# Substitutions in a nanobody against a fungal lectin

The target is a lectin from Phanerochaetaceae.

Target sequence: MTYTISVRVQSDTRVQLVESSVWHYANGGTWNFSAAPDSFVLTMAGSGTSGMLRFQLPSGELFAIAVGIHNYAPWSGVAVDIGPSDTLQVVHKEFYAGGPRSSPTLKDSVGNSKSGLSAGVLYNDTESNDKSYKAVIAIVI

Starting nanobody, numbered sequentially along the chain: QVQLVESGGALVQPGGSLRLSCAASGFTFSNKNSRWYRQAPGKEREWVAGMTPIFGKPSYEDSVKGRFTISRDDARNTVYLQMNSLKPEDTAVYYCNVKYGRHYWGQGTQVTVSS

Structure prediction before any mutation:
Amino acid sequence: MTYTISVRVQSDTRVQLVESSVWHYANGGTWNFSAAPDSFVLTMAGSGTSGMLRFQLPSGELFAIAVGIHNYAPWSGVAVDIGPSDTLQVVHKEFYAGGPRSSPTLKDSVGNSKSGLSAGVLYNDTESNDKSYKAVIAIVI
Amino acid sequence: QVQLVESGGALVQPGGSLRLSCAASGFTFSNKNSRWYRQAPGKEREWVAGMTPIFGKPSYEDSVKGRFTISRDDARNTVYLQMNSLKPEDTAVYYCNVKYGRHYWGQGTQVTVSS
Repeated sequence: MTYTISVRVQSDTRVQLVESSVWHYANGGTWNFSAAPDSFVLTMAGSGTSGMLRFQLPSGELFAIAVGIHNYAPWSGVAVDIGPSDTLQVVHKEFYAGGPRSSPTLKDSVGNSKSGLSAGVLYNDTESNDKSYKAVIAIVI
Repeated sequence: QVQLVESGGALVQPGGSLRLSCAASGFTFSNKNSRWYRQAPGKEREWVAGMTPIFGKPSYEDSVKGRFTISRDDARNTVYLQMNSLKPEDTAVYYCNVKYGRHYWGQGTQVTVSS
């Protein structure tokens, strides 16, 4: 039971990927970076798996996005106003086990930082199917 | 010659309402990212509300959700911030911002919420 989430970056500014992570209980996951920085593909061996990407703006501002499968459905998250010490080892687990980002579970997500960065993950249902999902990471400053 | 002009700032009592306006010239607001910021005395300027077309719905900073509404009138080329249930902590200079190649800012309009 393999799931894929393909994310395409749509940004009005340059962004640099600075960290990636995968979270799973029993099934593995892997990011494919062959089309970076324009797109990224997360492959998951089952539900209950997610991945995160942490980006840096030219200003030095950091943010992160999450995509994953929960109860056999795609979800996303956005973390803004994070600092250099908020690595994905810290932030990724905050989406689980009652953490501060674990509720509500959202398909599409938007985060707005104090500086005015808007970042979102938007799934495209017309290009997605049961196990292969397409989404856009929209980054607007 | 892009220009943004804010208006509508005033002194109001707690619980009162104001509508701020940001009129634009030299470009159109439609399909642009427009935002309101505020700067309280002694603090950095911080984002309050925004309309970003790709996200579909307006977004708000947590402390103003349910009280403030951002909107746009394309015929008047004006962005609004409707501010209800005002509190003393809403006291600030409010700035309109748009990105059109670069960021443009208005001069700001003072909102004071005091008994």

All structures and effects on binding described here are computed, not measured.

1. Arg35→Val + Lys99→Arg is predicted to bind far worse than the starting nanobody, which serves as the template until a variant ranks higher. In the template, Arg35 of CDR1 hydrogen-bonds to the target backbone at Gly116, Val140 and Ile141, while Lys99 of CDR3 forms a salt bridge with target Asp12. The variant cannot be placed reliably on the lectin. Arginine preserves the charge at 99, whereas valine's side chain cannot hydrogen-bond, so the change at 35 is the likelier cause.

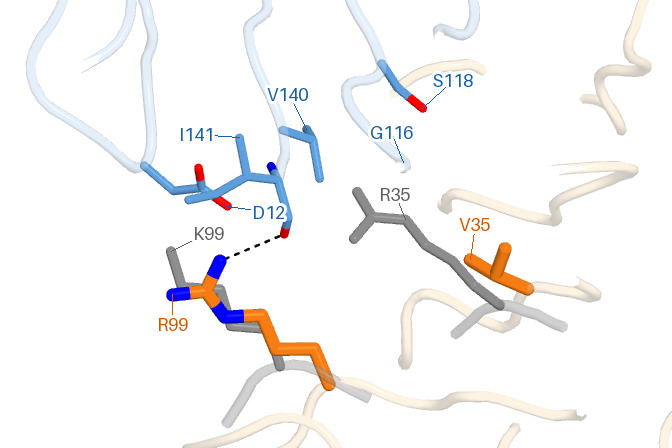
Arg35→Val + Lys99→Arg, with old side chains in gray, new ones in orange, and target residues, including Asp12, Gly116 and Ile141, in blue. Throughout, dashed lines are the polar contacts of just the one model drawn; only those that persist from model to model count as bonds in the text.

2. With Ile54→Leu + Phe55→Leu, predicted affinity falls sharply. Both CDR2 residues of the template touch target Leu122 and Ala138, and Phe55 also covers target Val110, Ser118, Ala119 and Gly120. No convincing complex emerges for the variant. Since both replacements are hydrophobic, this patch of strands appears sensitive to side-chain shape.

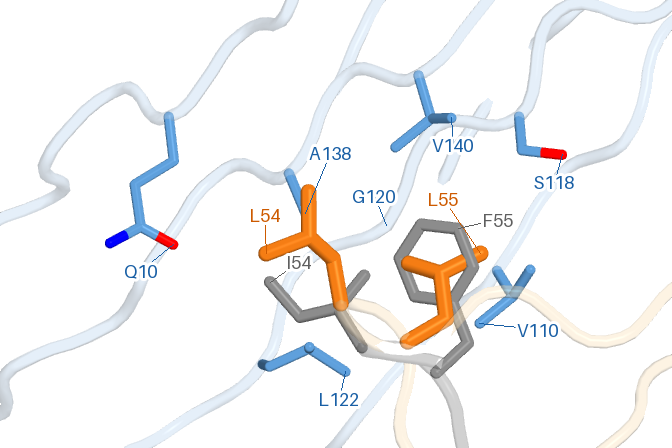
Ile54→Leu + Phe55→Leu beside target Val110, Gly120, Leu122 and Ala138.

3. Arg35→His + Ser59→Gln ranks lower than the template. His35 keeps no lasting contact, probably because it lacks arginine's reach. In CDR2, Gln59 rests against target Val110 and gives up serine's hydrogen bond to target Asn112. The binder also loses Asn33's packing against target Val140 and Tyr37's hydrogen bond to the backbone of target Ser115.

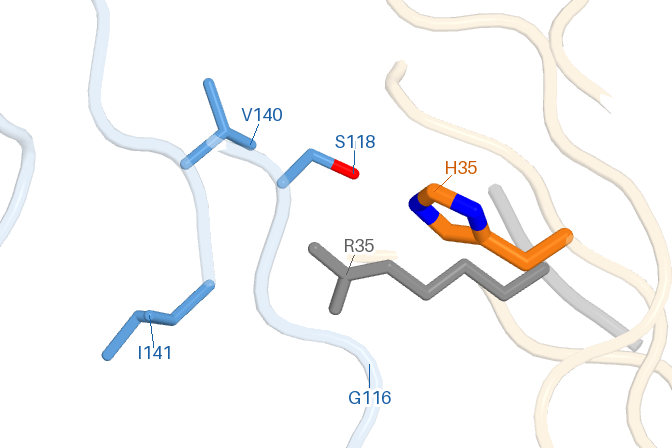
Arg35→His near target Gly116, Val140 and Ile141.

4. Phe55→Tyr + Ser59→Gly is predicted to impair binding severely, leaving no dependable binding geometry. Tyrosine adds a hydroxyl to a ring that lies against the target's strands, and glycine removes the hydroxyl that bonds to target Asn112. A poorly accommodated polar group, a lost hydrogen bond or both could be responsible.

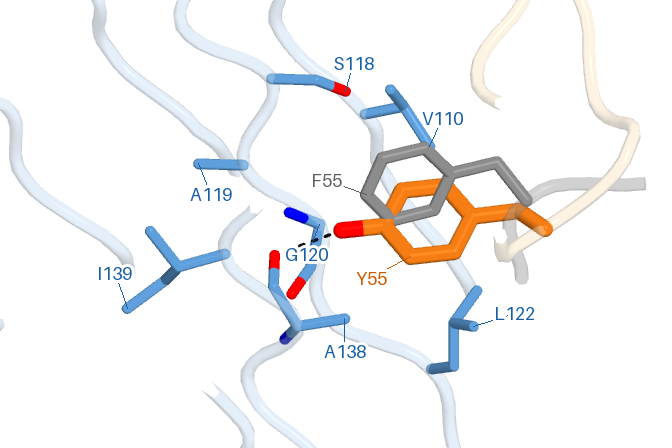
Phe55→Tyr with target Val110, Gly120, Leu122 and Ala138.

5. Under Arg35→Gln + Phe55→Ala, the modelled interaction gets much weaker. Glutamine is shorter than arginine and uncharged, and alanine leaves only a methyl group in place of the ring. The nanobody's placement becomes uncertain, plausibly because backbone hydrogen bonds and broad packing are compromised together.

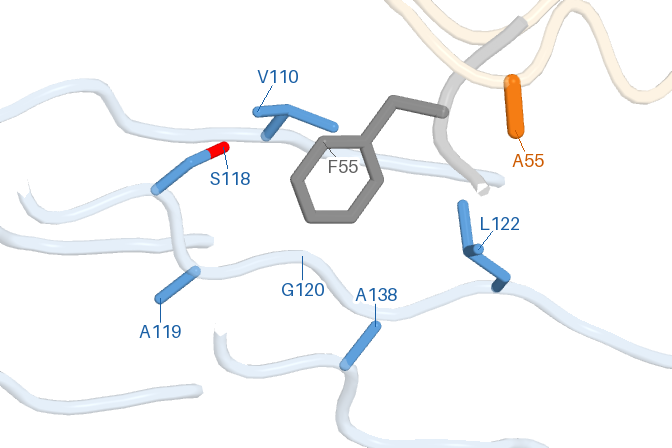
Phe55→Ala with target Val110, Ser118, Gly120 and Leu122.

6. Ile54→Asp + Phe55→Trp ranks far lower and yields no trustworthy complex. Aspartate would put a charge where isoleucine meets the nonpolar target residues Leu122 and Ala138. Tryptophan remains aromatic but may be too large for phenylalanine's site. The two effects cannot be separated here.

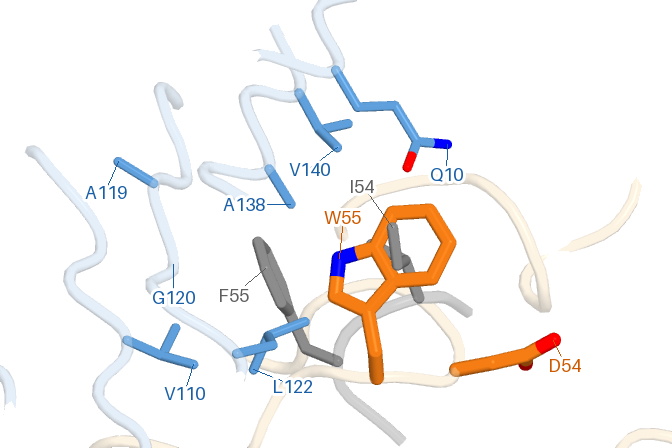
Ile54→Asp + Phe55→Trp near target Val110, Leu122 and Ala138.

7. With Phe29→Val + Lys99→Arg, predicted affinity rises, and both substitutions enter the template. Arg99 keeps the salt bridge to target Asp12 and adds a hydrogen bond to the backbone of target Ile141, reflecting how a guanidinium group can engage several acceptors at once. Binder position 29, in CDR1, has no persistent contact before or after, and Asn33 loosens from target Val140. The new bond is the likeliest source of the gain, although an indirect effect of Val29 is possible. This result also strengthens the case against Val35 in trial 1.

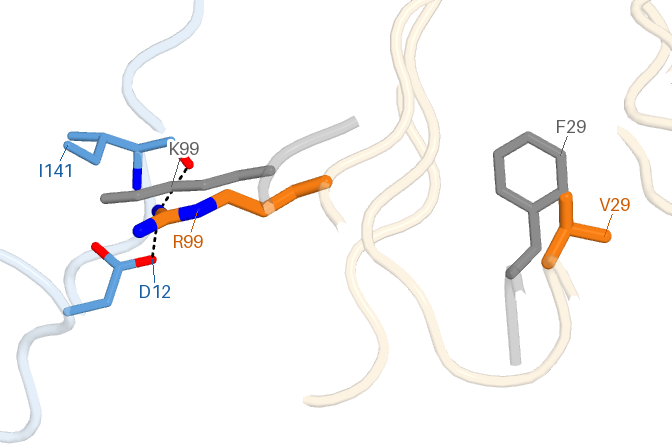
Phe29→Val + Lys99→Arg, shown with target Asp12 and Ile141.

8. Arg35→Tyr + Thr52→Ala is predicted to bind far worse than the new template. There, Arg35 hydrogen-bonds to the backbone of target Gly116 and Val140, and Thr52 of CDR2 lies against that same valine. The variant has no well-defined position on the lectin. A rigid phenol probably cannot reproduce arginine's bonds, and alanine offers less packing surface.

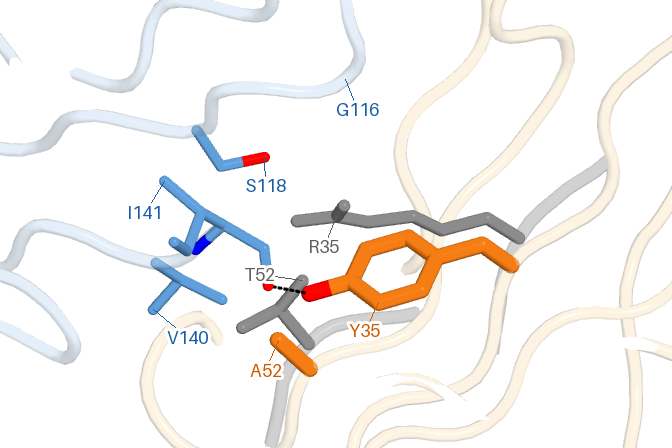
Arg35→Tyr + Thr52→Ala beside target Gly116, Val140 and Ile141.

9. Arg35→Thr + His103→Leu makes the modelled interaction much weaker, with no reliable structure to inspect. Both original residues bond to the target backbone, His103 of CDR3 doing so at Ile141. Threonine is probably too short to replace arginine, and leucine's side chain cannot form hydrogen bonds.

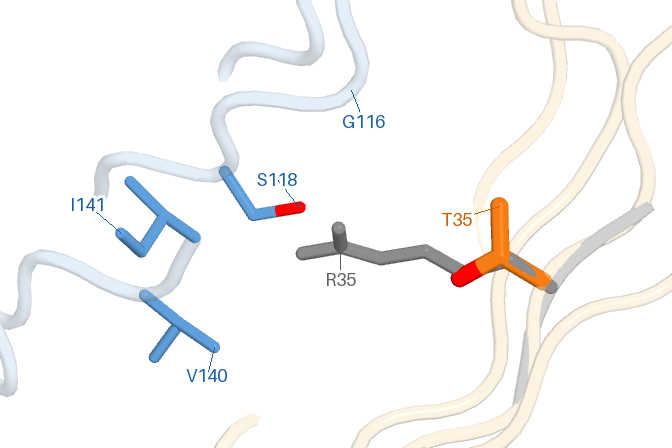
Arg35→Thr laid onto the template's pose, near target Gly116, Val140 and Ile141.

10. For Asn33→Trp + Arg99→Lys, predicted affinity falls steeply, and the binding mode is unresolved. In the template, Asn33 of CDR1 only grazes target Asp12, Val140 and Ile141. Restoring Lys99 probably sacrifices the bond to target Ile141, but the starting nanobody formed a defined complex with lysine. Crowding by tryptophan is therefore a plausible additional cause.

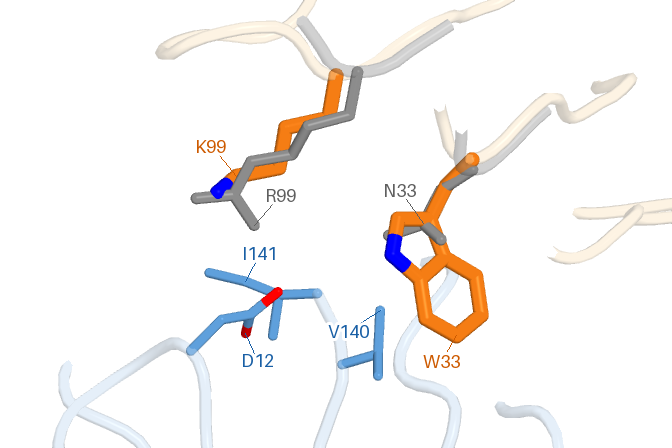
Asn33→Trp + Arg99→Lys laid onto the template's pose, with target Asp12, Val140 and Ile141.

11. Asn33→Gln + Thr52→Ile is predicted to improve binding, and the variant becomes the template. Gln33, one methylene longer than asparagine, now packs against target Val140. Ile52 keeps threonine's contact with that valine but is wholly nonpolar, and binder Phe55 now reaches it too. Fuller enclosure of target Val140 seems to outweigh the loss of Arg35's hydrogen bond to its backbone, though neither substitution can be credited alone.

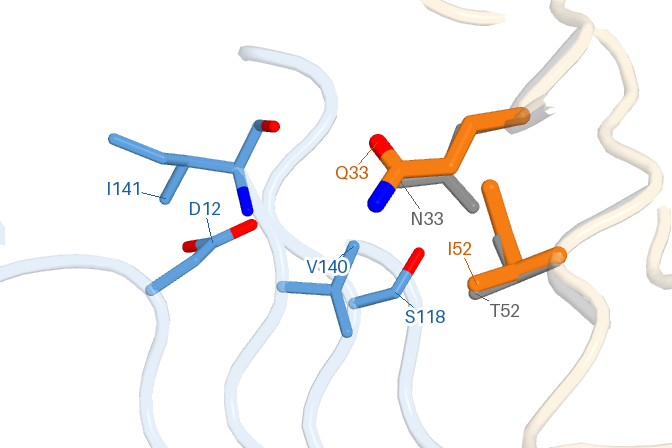
Asn33→Gln + Thr52→Ile with target Asp12, Ser118, Val140 and Ile141.

12. Arg99→Tyr + Arg102→Glu ranks far below this template. Tyr99 leans on target Ile141 but makes neither the backbone bond nor the salt bridge to target Asp12. The binder's framework also loses contacts: Tyr37 with target Ser115, Glu46 with target Lys114, and Trp47 with target Gly116. Neither residue at CDR3 position 102 engages the lectin steadily, which points to 99, although the charge reversal may contribute.

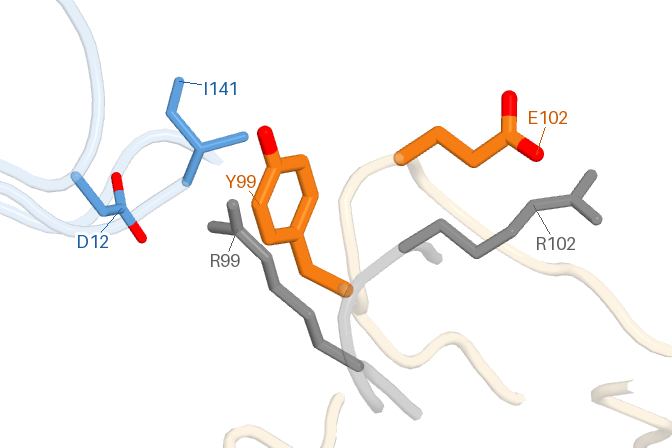
Arg99→Tyr + Arg102→Glu, shown with target Asp12 and Ile141.

13. Ile54→Tyr + Ser59→Arg is predicted to impair binding greatly, and no clear docking arrangement results. In the template, Ile54 touches target Ala138 and Ser59 bonds to target Asn112. Both replacements are considerably larger and may keep CDR2 from settling against the strands.

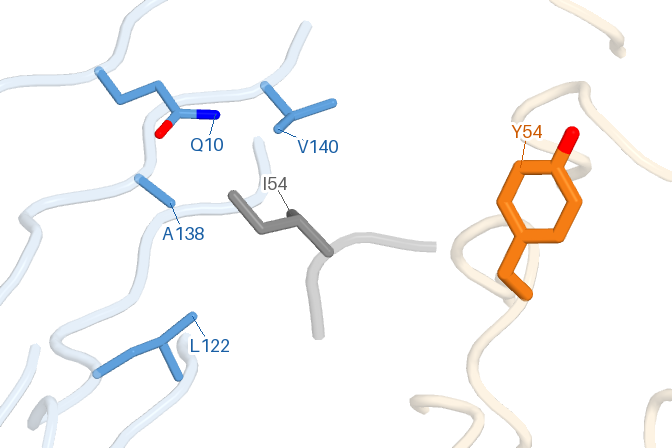
Ile54→Tyr laid onto the template's pose, near target Leu122, Ala138 and Val140.

14. With Ile52→Leu + Ile54→Phe, the modelled interaction weakens drastically. The two isoleucines contact target Val140 and Ala138, respectively. Leucine moves a branch point and phenylalanine adds a ring, so shape changes while hydrophobic character remains. A poorer fit is a reasonable inference, but the complex is too uncertain to show it.

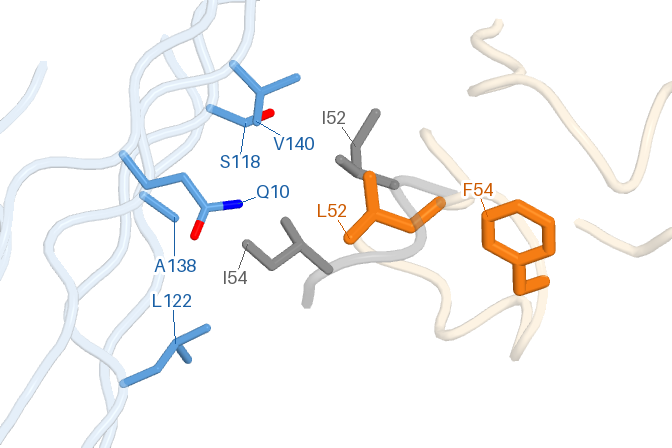
Ile52→Leu + Ile54→Phe laid onto the template's pose, with target Leu122, Ala138 and Val140.

15. Phe55→Asn + Arg99→Met is predicted to bind much worse, and the nanobody finds no credible placement. Small, polar asparagine is unlikely to cover the surface that phenylalanine spans. Methionine has much of arginine's length but no charge to pair with target Asp12.

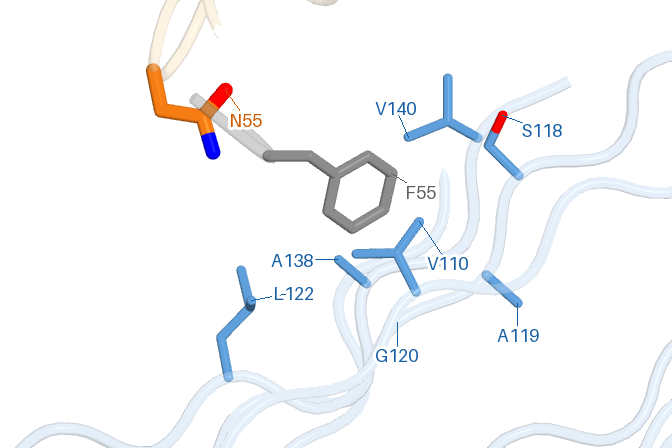
Phe55→Asn laid onto the template's pose, with target Val110, Gly120, Leu122 and Val140.

16. Ser59→Arg + Arg99→Asn brings a large fall in predicted affinity. Like glutamine in trial 3, Arg59 trades the hydrogen bond with target Asn112 for packing against target Val110. Asn99 still bonds to the backbone of target Ile141 but lacks the salt bridge, hinting that the backbone bond alone is insufficient. In the framework, Tyr37 loses its bond to target Ser115, and Glu46 and Trp47 no longer pack against target Lys114.

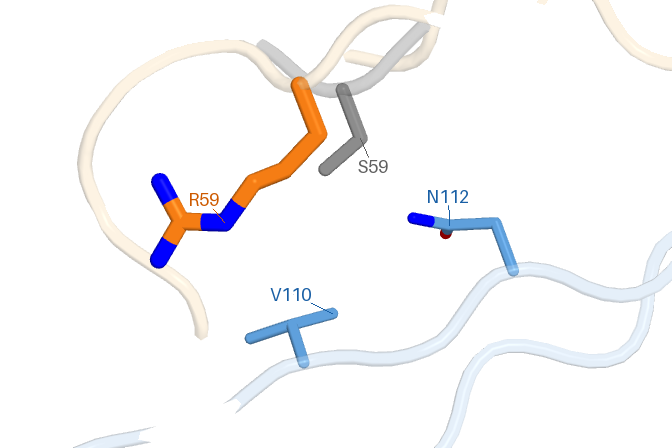
Ser59→Arg beside target Val110 and Asn112.

17. Ile54→Leu + Arg99→Ile ranks far lower, with its orientation on the lectin undetermined. Leucine reshapes the side chain facing target Ala138, while isoleucine at 99 can supply neither of arginine's polar interactions. The latter is the greater chemical change, but Leu54 also featured in trial 2 and cannot be assumed harmless.

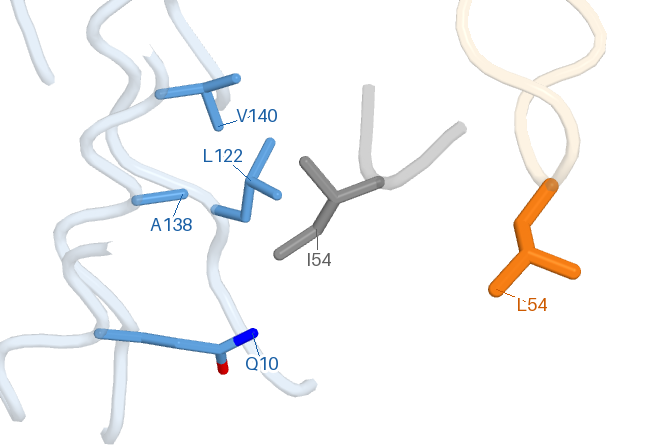
Ile54→Leu laid onto the template's pose, near target Leu122, Ala138 and Val140.

18. Asn31→Gly + Lys57→Gly leaves predicted affinity essentially unchanged, and the template is retained. These positions, in CDR1 and CDR2, make no sustained contact with the lectin before or after substitution, which probably explains why their side chains can be removed.

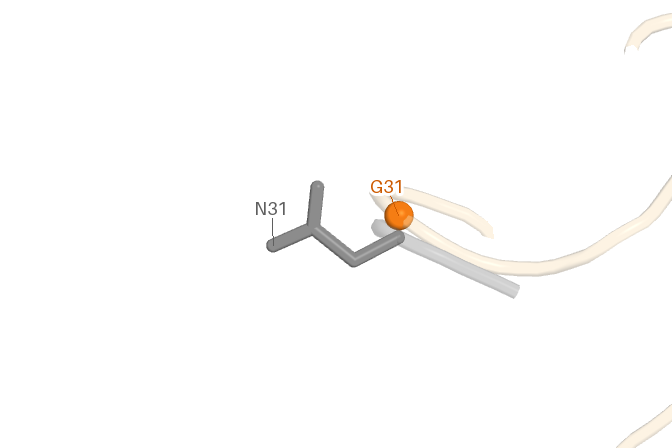
Asn31→Gly, with no target residue close enough to be drawn.

The best design is the template from trial 11, carrying Phe29→Val + Asn33→Gln + Thr52→Ile + Lys99→Arg. It is predicted to bind far better than the starting nanobody, and its interface is modelled with confidence.

Final sequence: QVQLVESGGALVQPGGSLRLSCAASGFTVSNKQSRWYRQAPGKEREWVAGMIPIFGKPSYEDSVKGRFTISRDDARNTVYLQMNSLKPEDTAVYYCNVRYGRHYWGQGTQVTVSS

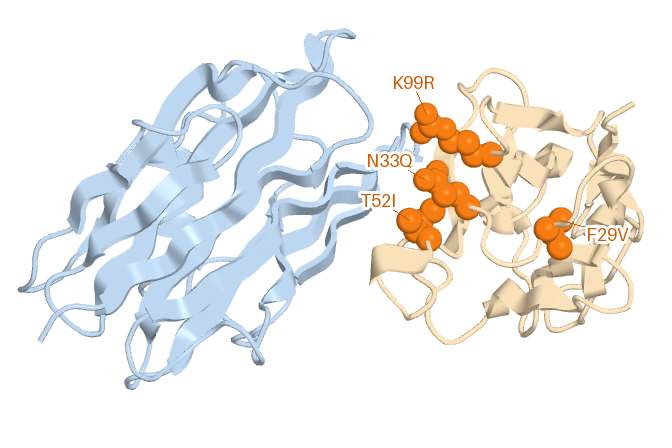
The final complex, with the target in pale blue, the binder in pale orange and the substituted side chains as orange spheres.

The predictions favor a binder that combines polar contacts to the lectin's backbone with close packing on its strands. On the polar side, Arg35 bonds to target Gly116, Arg99 and His103 bond to target Ile141, and Arg99 also pairs with target Asp12. Small Ser59 supplies a hydrogen bond to target Asn112. Framework residues Tyr37, Glu46 and Trp47, which were not varied, hold the target segment from Asn112 to Gly116.

For packing, the predictions favor the plain aromatic ring of Phe55 across the strands, branched Ile54 against target Ala138, and Gln33 with Ile52 around target Val140. They disfavor replacing Arg35, Ile54 or Phe55, removing the positive charge at 99, or placing long side chains at 59 or tryptophan at 33. Even similar hydrophobic residues at 52, 54 and 55 appear only in much lower-ranked variants. Because every trial pairs two substitutions, these preferences for individual positions remain inferences.